User: How does this nanobody sit on its target, a DUF3006 domain-containing protein from Clostridium?

Target: MSLKISHTNIRSKEYKMKKIIVDRIEGHFIVCEDEKENILELKKDDVIGDVKEGDVLVKGKDGKFCLDKALTEKRKKEIEDLMKGMWE

Starting binder: QVQLQESGGGLVQAGGSLRLSCTTSGFTLSRIILSWFRQAPGEEREFVGAISGAGGITDYADSVKGRFTISRDNAKNTFYLQMNSLKTEDTAVYYCAALRLPWDLGDEAEDYWGQGTQVTVSS

A model of the two together, with the target as the first chain:
Amino acid sequence: MSLKISHTNIRSKEYKMKKIIVDRIEGHFIVCEDEKENILELKKDDVIGDVKEGDVLVKGKDGKFCLDKALTEKRKKEIEDLMKGMWE
Amino acid sequence: QVQLQESGGGLVQAGGSLRLSCTTSGFTLSRIILSWFRQAPGEEREFVGAISGAGGITDYADSVKGRFTISRDNAKNTFYLQMNSLKTEDTAVYYCAALRLPWDLGDEAEDYWGQGTQVTVSS
């Protein structure tokens, strides 16, 4: 009697940078949106540094969110390009 | 449910001012670009200006720079077009249009249009 062992294909995990976008600042709360359209209300202690509307934040090792300056500037550029493209 | 509603059009004398409103629903500020277009009879629709919902990034057509200003009131989900120093050539139907930004900006954006509001500038 032989035992057959089935092999499952193990695919490399896709790693995506988890990002959120600052929607607005309401008093002491930083209101953000994630990829699934959830609204996150962060306190200042959840975020490293000062942030403003439109900033892209990413989660660091300590569990806090911090400004990703490169992604923020990239998003700004893409929005500006979309604005120019709407007229064509 | 996405909705756009313009209001505030009317008749105004040349040199005067008028403020249009566009009330929005179904958008987050981080994912909307709100634009104003206009169309005069017999002419193609013309871009007037745009503003991002978050961050307030603006762009204006050369023909209106310095005279028109787009702004927003987040508490009312409303965007405004303030038109100053109006000229007879500003006469048109004005439309607000919203672009819903995809999360990954390489994907297609969705556009939505209001029904339009008439602005008539008399000499």
């Amino acid at each position: 009697m032989s035992l057959k062992i089935s092999h499952t294909n193990i695919r490399s995990k896709e790693y995506k940078m988890k990002k959120i976008i600052v929607d607005r600042i309401e008093g002491h709360f930083i209101v953000c949106e994630d990829e699934k359209e959830n609204i996150l209300e962060l306190k200042k202690d959840d975020v490293i540094g000062d942030v403003k509307e439109g900033d892209v934040l990413v989660k660091g090792k300590d569990g806090k969110f911090c400004l990703d300056k490169a992604l923020t500037e990239k998003r700004k550029k893409e929005i500006e390009d979309l604005m120019k493209g709407m007229w064509e | 449910q996405v909705q756009l509603q313009e209001s505030g059009g009317g008749l105004v004398q040349a040199g005067g001012s008028l403020r249009l409103s566009c009330t929005t629903s179904g958008f987050t500020l981080s994912r909307i670009i709100l634009s104003w277009f206009r169309q005069a009879p017999g002419e193609e629709r013309e871009f007037v200006g745009a503003i991002s919902g978050a961050g307030g990034i603006t762009d204006y057509a050369d023909s209106v720079k310095g005279r028109f200003t787009i702004s927003r009131d987040n508490a009312k989900n409303t965007f405004y077009l303030q038109m100053n120093s109006l000229k007879t050539e500003d006469t048109a139907v004005y439309y607000c249009a919203a672009l819903r930004l995809p999360w990954d900006l390489g994907d297609e954006a969705e556009d939505y249009w209001g029904q339009g509001t008439q602005v008539t500038v008399s000499s």

Reply: The structures are computed, so every effect on binding is a prediction, not a measurement. With each chain numbered sequentially, the binder's CDR1 meets an acidic patch formed by target Asp23, Glu33 and Glu37. Binder Trp103 rests against target Lys19, Ile21 and residues 33 to 35. Binder Ile33, Phe37, Phe47 and Ile57 cover a hydrophobic helical face that includes target Ile79, Met83, Met86 and Trp87. Each variant is compared with the parent, the best design so far.

User: Binder Ile33 in CDR1 touches target Ile79 and Met83. True or false: Ile33Val changes binding very little.

Reply: True, as predicted. Valine keeps target Met83 and loses Ile79, while small gains elsewhere may compensate. The starting design remains the parent.

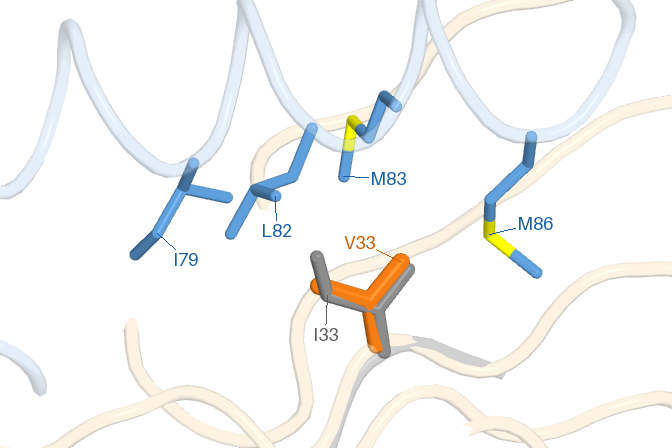
Ile33Val beside target Ile79 and Met83, with the old side chain gray, the new one orange and target residues blue. Here and below, any dashes link polar atoms that lie close in one sampled model; the text follows the consensus of the predictions, so the two can differ.

User: Binder Leu101 in CDR3 also touches target Ile79. Is Leu101Trp harmful or helpful?

Reply: Harmful, the prediction suggests, so leucine stays. Tryptophan adds target Leu82, but other binder residues lose contacts with target Arg24, Glu33 and Glu53. Accommodating the large ring may shift the binder.

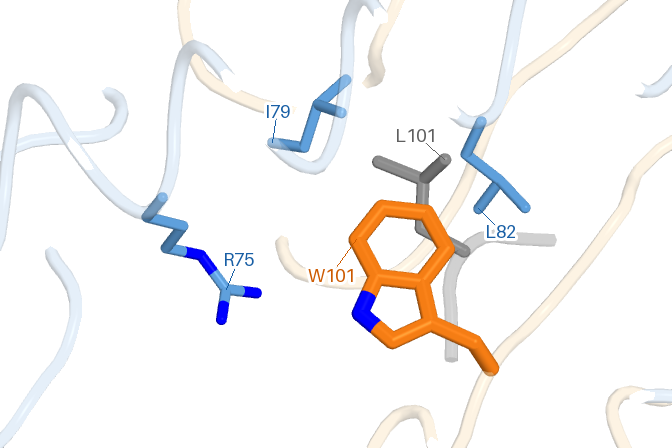
Leu101Trp with target Arg75, Ile79 and Leu82.

User: Binder Leu29 in CDR1 lies against target Asp23 and Arg24, while Leu99 in CDR3 grazes target Leu82. How does Leu29Ile/Leu99Phe affect recognition?

Reply: Predicted recognition improves, and this becomes the parent. Ile29 keeps the backbone hydrogen bond to target Asp23 and adds contact with Glu53. Phe99 reaches target Met86 and Trp87, suitable partners for an aromatic ring. Either mutation, or both, could be responsible.

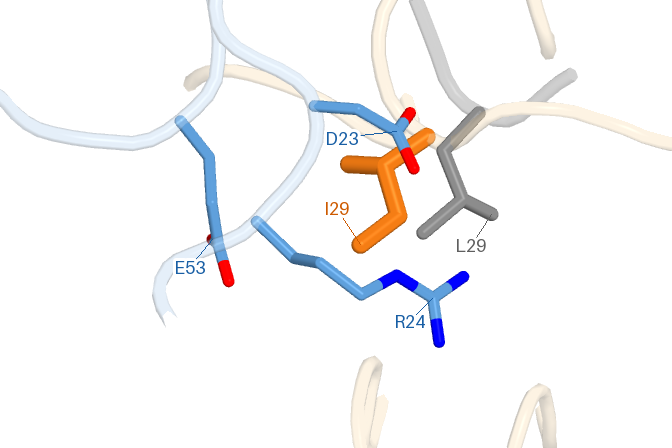
Leu29Ile with target Asp23, Arg24 and Glu53.

User: Binder Ile33 now touches target Met83 and Trp87, and Ala50 in CDR2 touches that same tryptophan. Judge Ile33Val/Ala50Leu: does binding drop?

Reply: Yes, modelled binding drops, and the parent stands. Val33 meets target Met83 and Met86, and Leu50 meets Met83. Both positions lose target Trp87, as do binder Ser35 and Phe99, so the pair may disturb the seat for that ring.

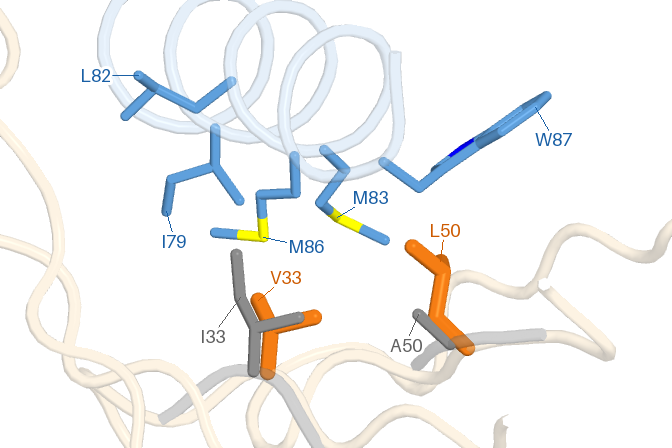
Ile33Val/Ala50Leu with target Met83, Met86 and Trp87.

User: Binder Arg31 in CDR1 forms salt bridges with target Glu33 and Glu37. Is binding lower or higher after Arg31Lys?

Reply: Lower in the prediction, so arginine stays. Lysine keeps both bridges, but binder Ile29 loses packing against target Asp23 and Glu53. Arginine's broader charged group may position the loop better.

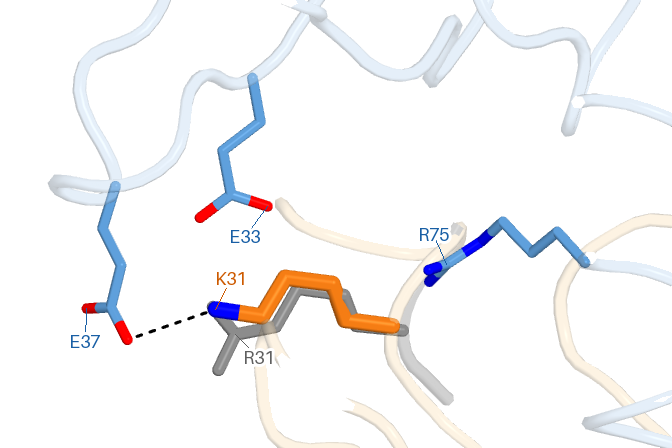
Arg31Lys with target Glu33 and Glu37.

User: Binder Thr28 in CDR1 touches target Asp23 and hydrogen-bonds to Glu33, while Gly55 in CDR2 has no lasting contact. Would Thr28Lys/Gly55Phe be preferred over the parent?

Reply: Yes, it is predicted to bind better and becomes the parent. Lys28 forms a salt bridge with target Glu33. Phe55 settles against target Gly54, Thr72, Arg75, Lys76 and Ile79. Charge pairing and newly buried surface are both plausible benefits, though their shares cannot be separated.

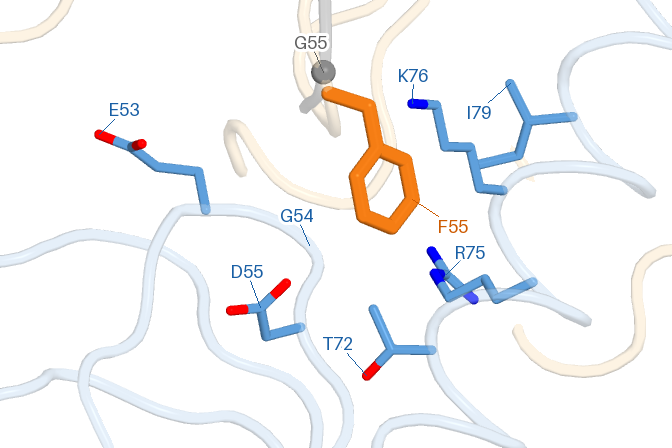
Gly55Phe with target Gly54, Thr72, Arg75, Lys76 and Ile79.

User: Binder Ile29 contacts target Asp23, Arg24 and Glu53, and Leu105 in CDR3 contacts target Glu78. True or false: Ile29Thr/Leu105Ile changes binding very little.

Reply: False; computed binding deteriorates, and neither is kept. Thr29 adds hydrogen bonds to target Asp23 but gives up the packing, while Ile105 adds target Leu82. The new polar bonds may not repay the lost nonpolar contact, although either mutation could be at fault.

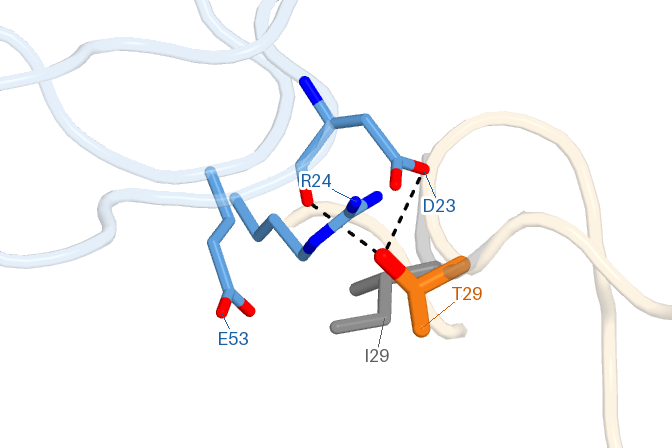
Ile29Thr with target Asp23, Arg24 and Glu53.

User: Binder Ala54 in CDR2 only brushes target Glu53, Gly54 and Ile79, and binder Phe99 rests on target Met86. Is Ala54Leu/Phe99Ile harmful or helpful?

Reply: Very harmful, by prediction, so the parent is unchanged. Leu54 presses against target Gly54 and Ile79, and Ile99 retains target Met86, but binder Ile29 loses target Arg24 and Glu53. Leucine may push CDR1 aside, or the missing aromatic ring may matter.

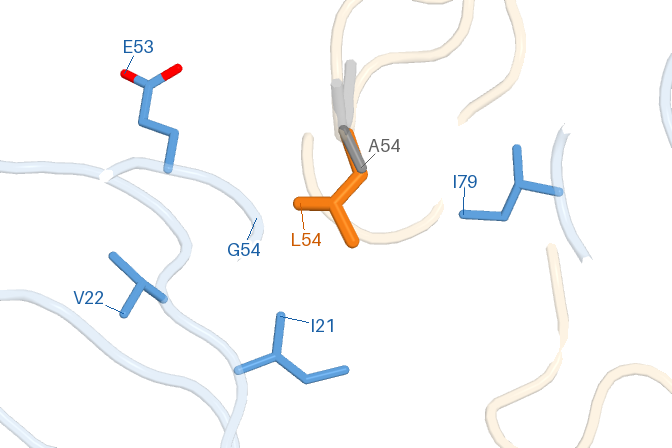
Ala54Leu with target Glu53, Gly54 and Ile79.

User: In this parent, binder Ile33 touches target Met83, Met86 and Trp87. Help me understand what Ile33Val does to recognition here.

Reply: Predicted recognition looks essentially the same, and isoleucine stays. Valine holds only target Met83, which suggests that the contacts from isoleucine's extra carbon add little.

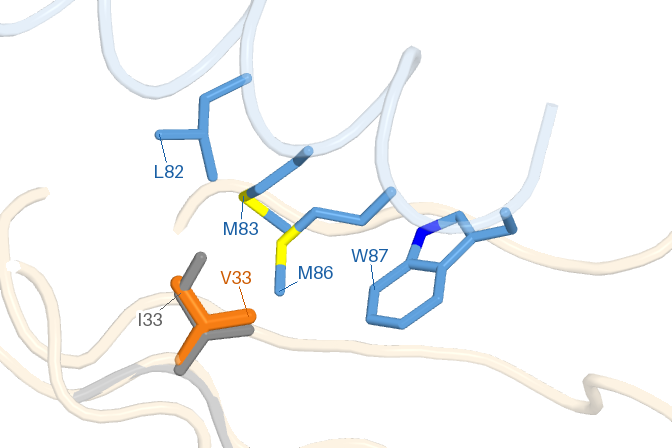
Ile33Val with target Met83, Met86 and Trp87.

User: Binder Ser30 in CDR1 hydrogen-bonds to target Asp23 and Arg75 through its backbone, and to Asp23 through its hydroxyl. Judge Ser30Arg: does binding drop?

Reply: Yes, predicted binding drops sharply, and the variant is set aside. Arginine forms salt bridges with target Asp23 and Glu53, but the original backbone bonds from binder positions 29 and 30 disappear. Fitting the long side chain probably pulls the loop off these anchors, despite the favorable charge.

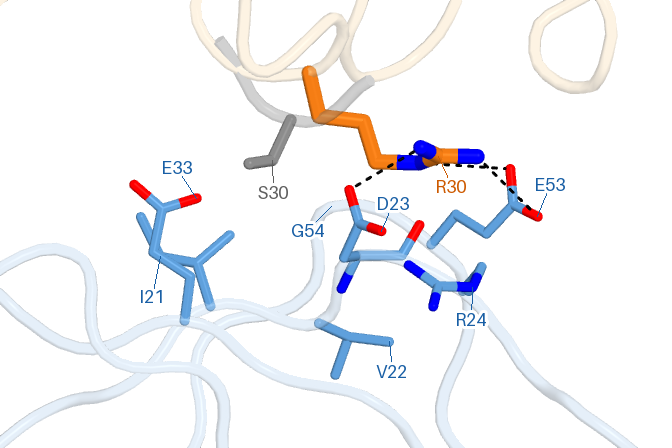
Ser30Arg with target Asp23, Glu33 and Glu53.

User: Binder Lys28 touches target Asp23 and pairs with Glu33. Is binding lower or higher after Lys28Arg?

Reply: Neither; it is predicted to be essentially the same, so lysine stays. Arginine preserves the salt bridge and adds contact with target Ile39. Either positive side chain seems to serve here.

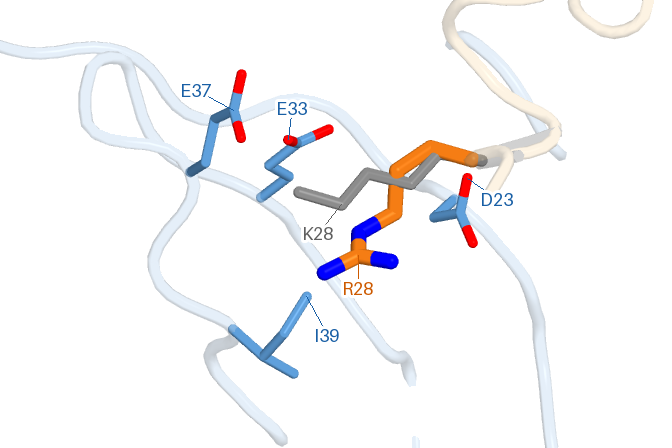
Lys28Arg with target Asp23, Glu33 and Ile39.

User: In CDR2, binder Ala50 touches target Trp87, and binder Ile57 lies along target Ile79, Glu80 and Met83. Would Ala50Ile/Ile57Lys be preferred?

Reply: No, the parent is expected to bind far better and is retained. Ile50 trades target Trp87 for Met83 and Met86, Lys57 keeps only target Glu80, and binder Ile29 loses its packing. A charge beside the hydrophobic face and crowding at position 50 could both contribute.

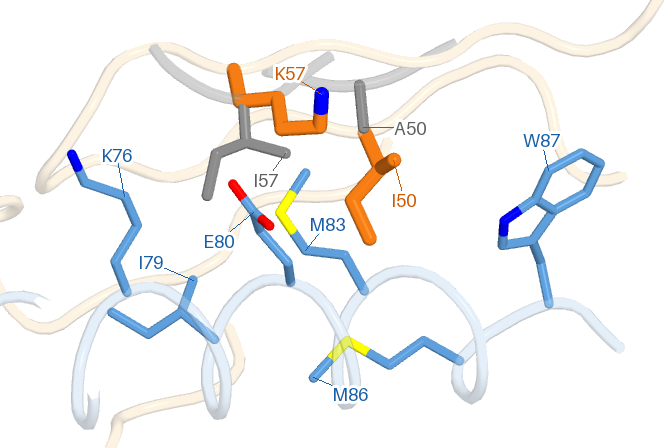
Ala50Ile/Ile57Lys with target Ile79, Glu80, Met83, Met86 and Trp87.

User: Binder Ile29 touches target Asp23, Arg24 and Glu53, while Trp103 in CDR3 covers target Lys19, Ile21 and residues 33 to 35. True or false: Ile29Leu/Trp103Phe changes binding very little.

Reply: False; modelled binding deteriorates, so the parent stands. Phe103 keeps the same partners and adds a backbone hydrogen bond to target Arg75, whereas Leu29 loses packing against target Asp23 and Arg24. Isoleucine's branching may fit better, but a cost from the smaller ring cannot be excluded.

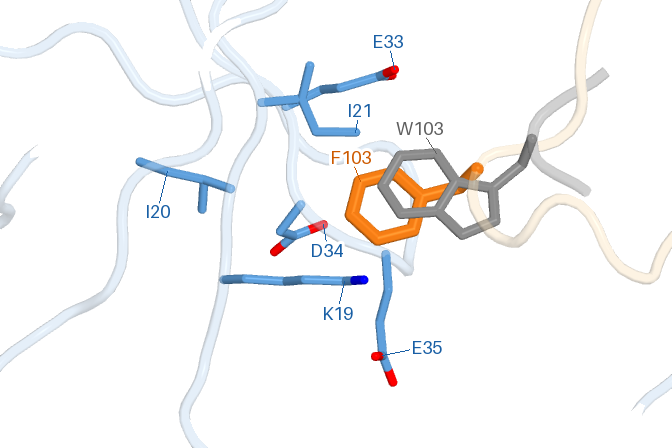
Trp103Phe with target Lys19, Ile21, Glu33, Asp34 and Glu35.

User: Binder Ser52 in CDR2 skims target Ile79 and Met83, and binder Phe55 spans target Gly54, Thr72, Arg75, Lys76 and Ile79. Is Ser52Val/Phe55Leu harmful or helpful?

Reply: Strongly harmful in the prediction, and neither carries forward. Val52 sits more firmly on target Ile79 and Met83, but Leu55 keeps only target Gly54 and Lys76. Leucine probably cannot replace the ring's broad surface, and valine may displace binder Ile57, which loses target Ile79.

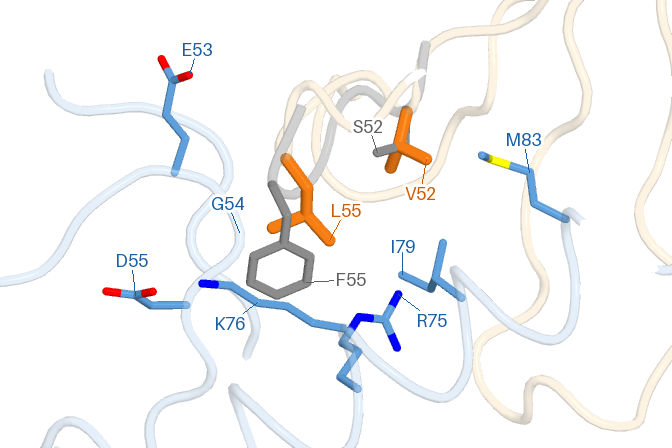
Ser52Val/Phe55Leu with target Gly54, Arg75, Lys76, Ile79 and Met83.

User: Binder Ser30 still hydrogen-bonds to target Asp23 and Arg75. I wonder how Ser30His affects recognition.

Reply: Predicted recognition improves, making this the parent. Histidine keeps both backbone bonds, rests against target Ile21 and Asp23, and adds side-chain hydrogen bonds to target Glu33 and Arg75. Unlike arginine, its compact polar ring appears to fill the space without dislodging the loop.

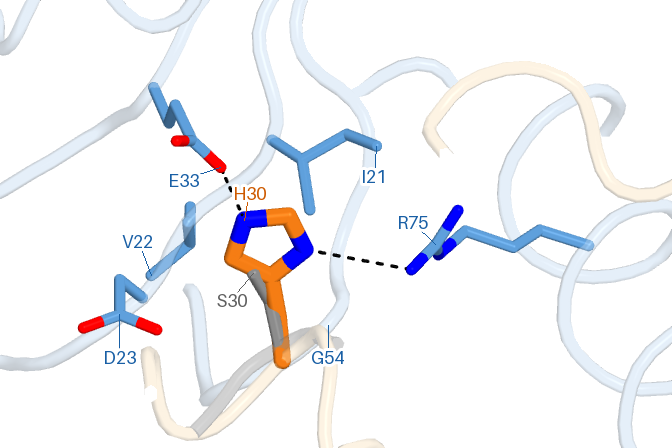
Ser30His with target Ile21, Asp23, Glu33 and Arg75.

User: Binder Ser52 lightly touches target Ile79 and Met83, and binder Ile57 contacts both, plus target Glu80. Judge Ser52Asp/Ile57Asn: does binding drop?

Reply: Yes, computed binding drops steeply, so the parent stays. Asp52 lies against target Ile79 and Met83, Asn57 has only a hydrogen bond to target Glu80, and binder Ile29 loses its packing. Placing a charge on nonpolar surface and removing hydrophobic cover are both likely costs.

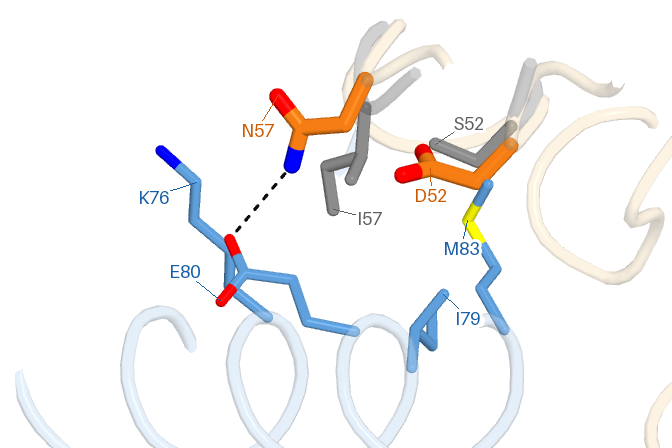
Ser52Asp/Ile57Asn with target Ile79, Glu80 and Met83.

User: Which design is best overall?

Reply: The one carrying Thr28Lys/Leu29Ile/Ser30His/Gly55Phe/Leu99Phe. It is predicted to bind far better than the start, and its interface is modelled with confidence.

Final binder: QVQLQESGGGLVQAGGSLRLSCTTSGFKIHRIILSWFRQAPGEEREFVGAISGAFGITDYADSVKGRFTISRDNAKNTFYLQMNSLKTEDTAVYYCAAFRLPWDLGDEAEDYWGQGTQVTVSS

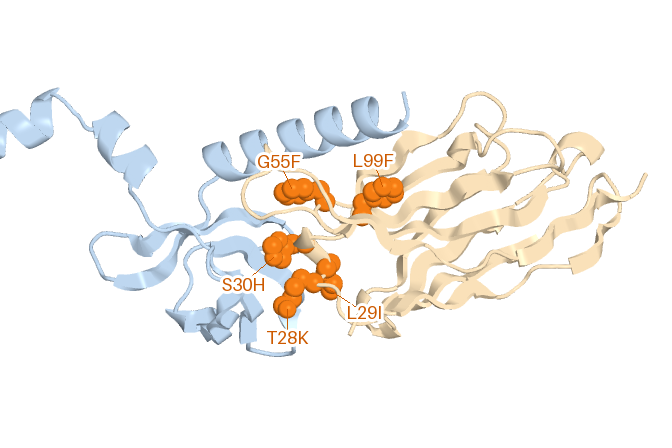
The final complex, with the target pale blue, the binder pale orange and side chains that differ from the start as orange spheres.

User: What does this target want from a binder?

Reply: At the acidic patch, the predictions favor a CDR1 anchored by backbone hydrogen bonds to target Asp23 and Arg75. On the binder, that means lysine or arginine at 28, isoleucine at 29, histidine at 30 and arginine at 31, with Trp103 nearby.

Along the helical face, they favor aromatic rings at binder positions 55 and 99, hydrophobic Ile57 and Leu101, and isoleucine or valine at 33. Small residues at 50 and 52 appear to suit, while binder Phe37 and Phe47 help enclose target Trp87. Many of these preferences come from paired mutations and are less certain individually.

The predictions argue against arginine at binder position 30, lysine at 31, tryptophan at 101, and charged or polar replacements facing target Ile79 and Met83. Above all, they favor new contacts that leave CDR1's hold on the target intact.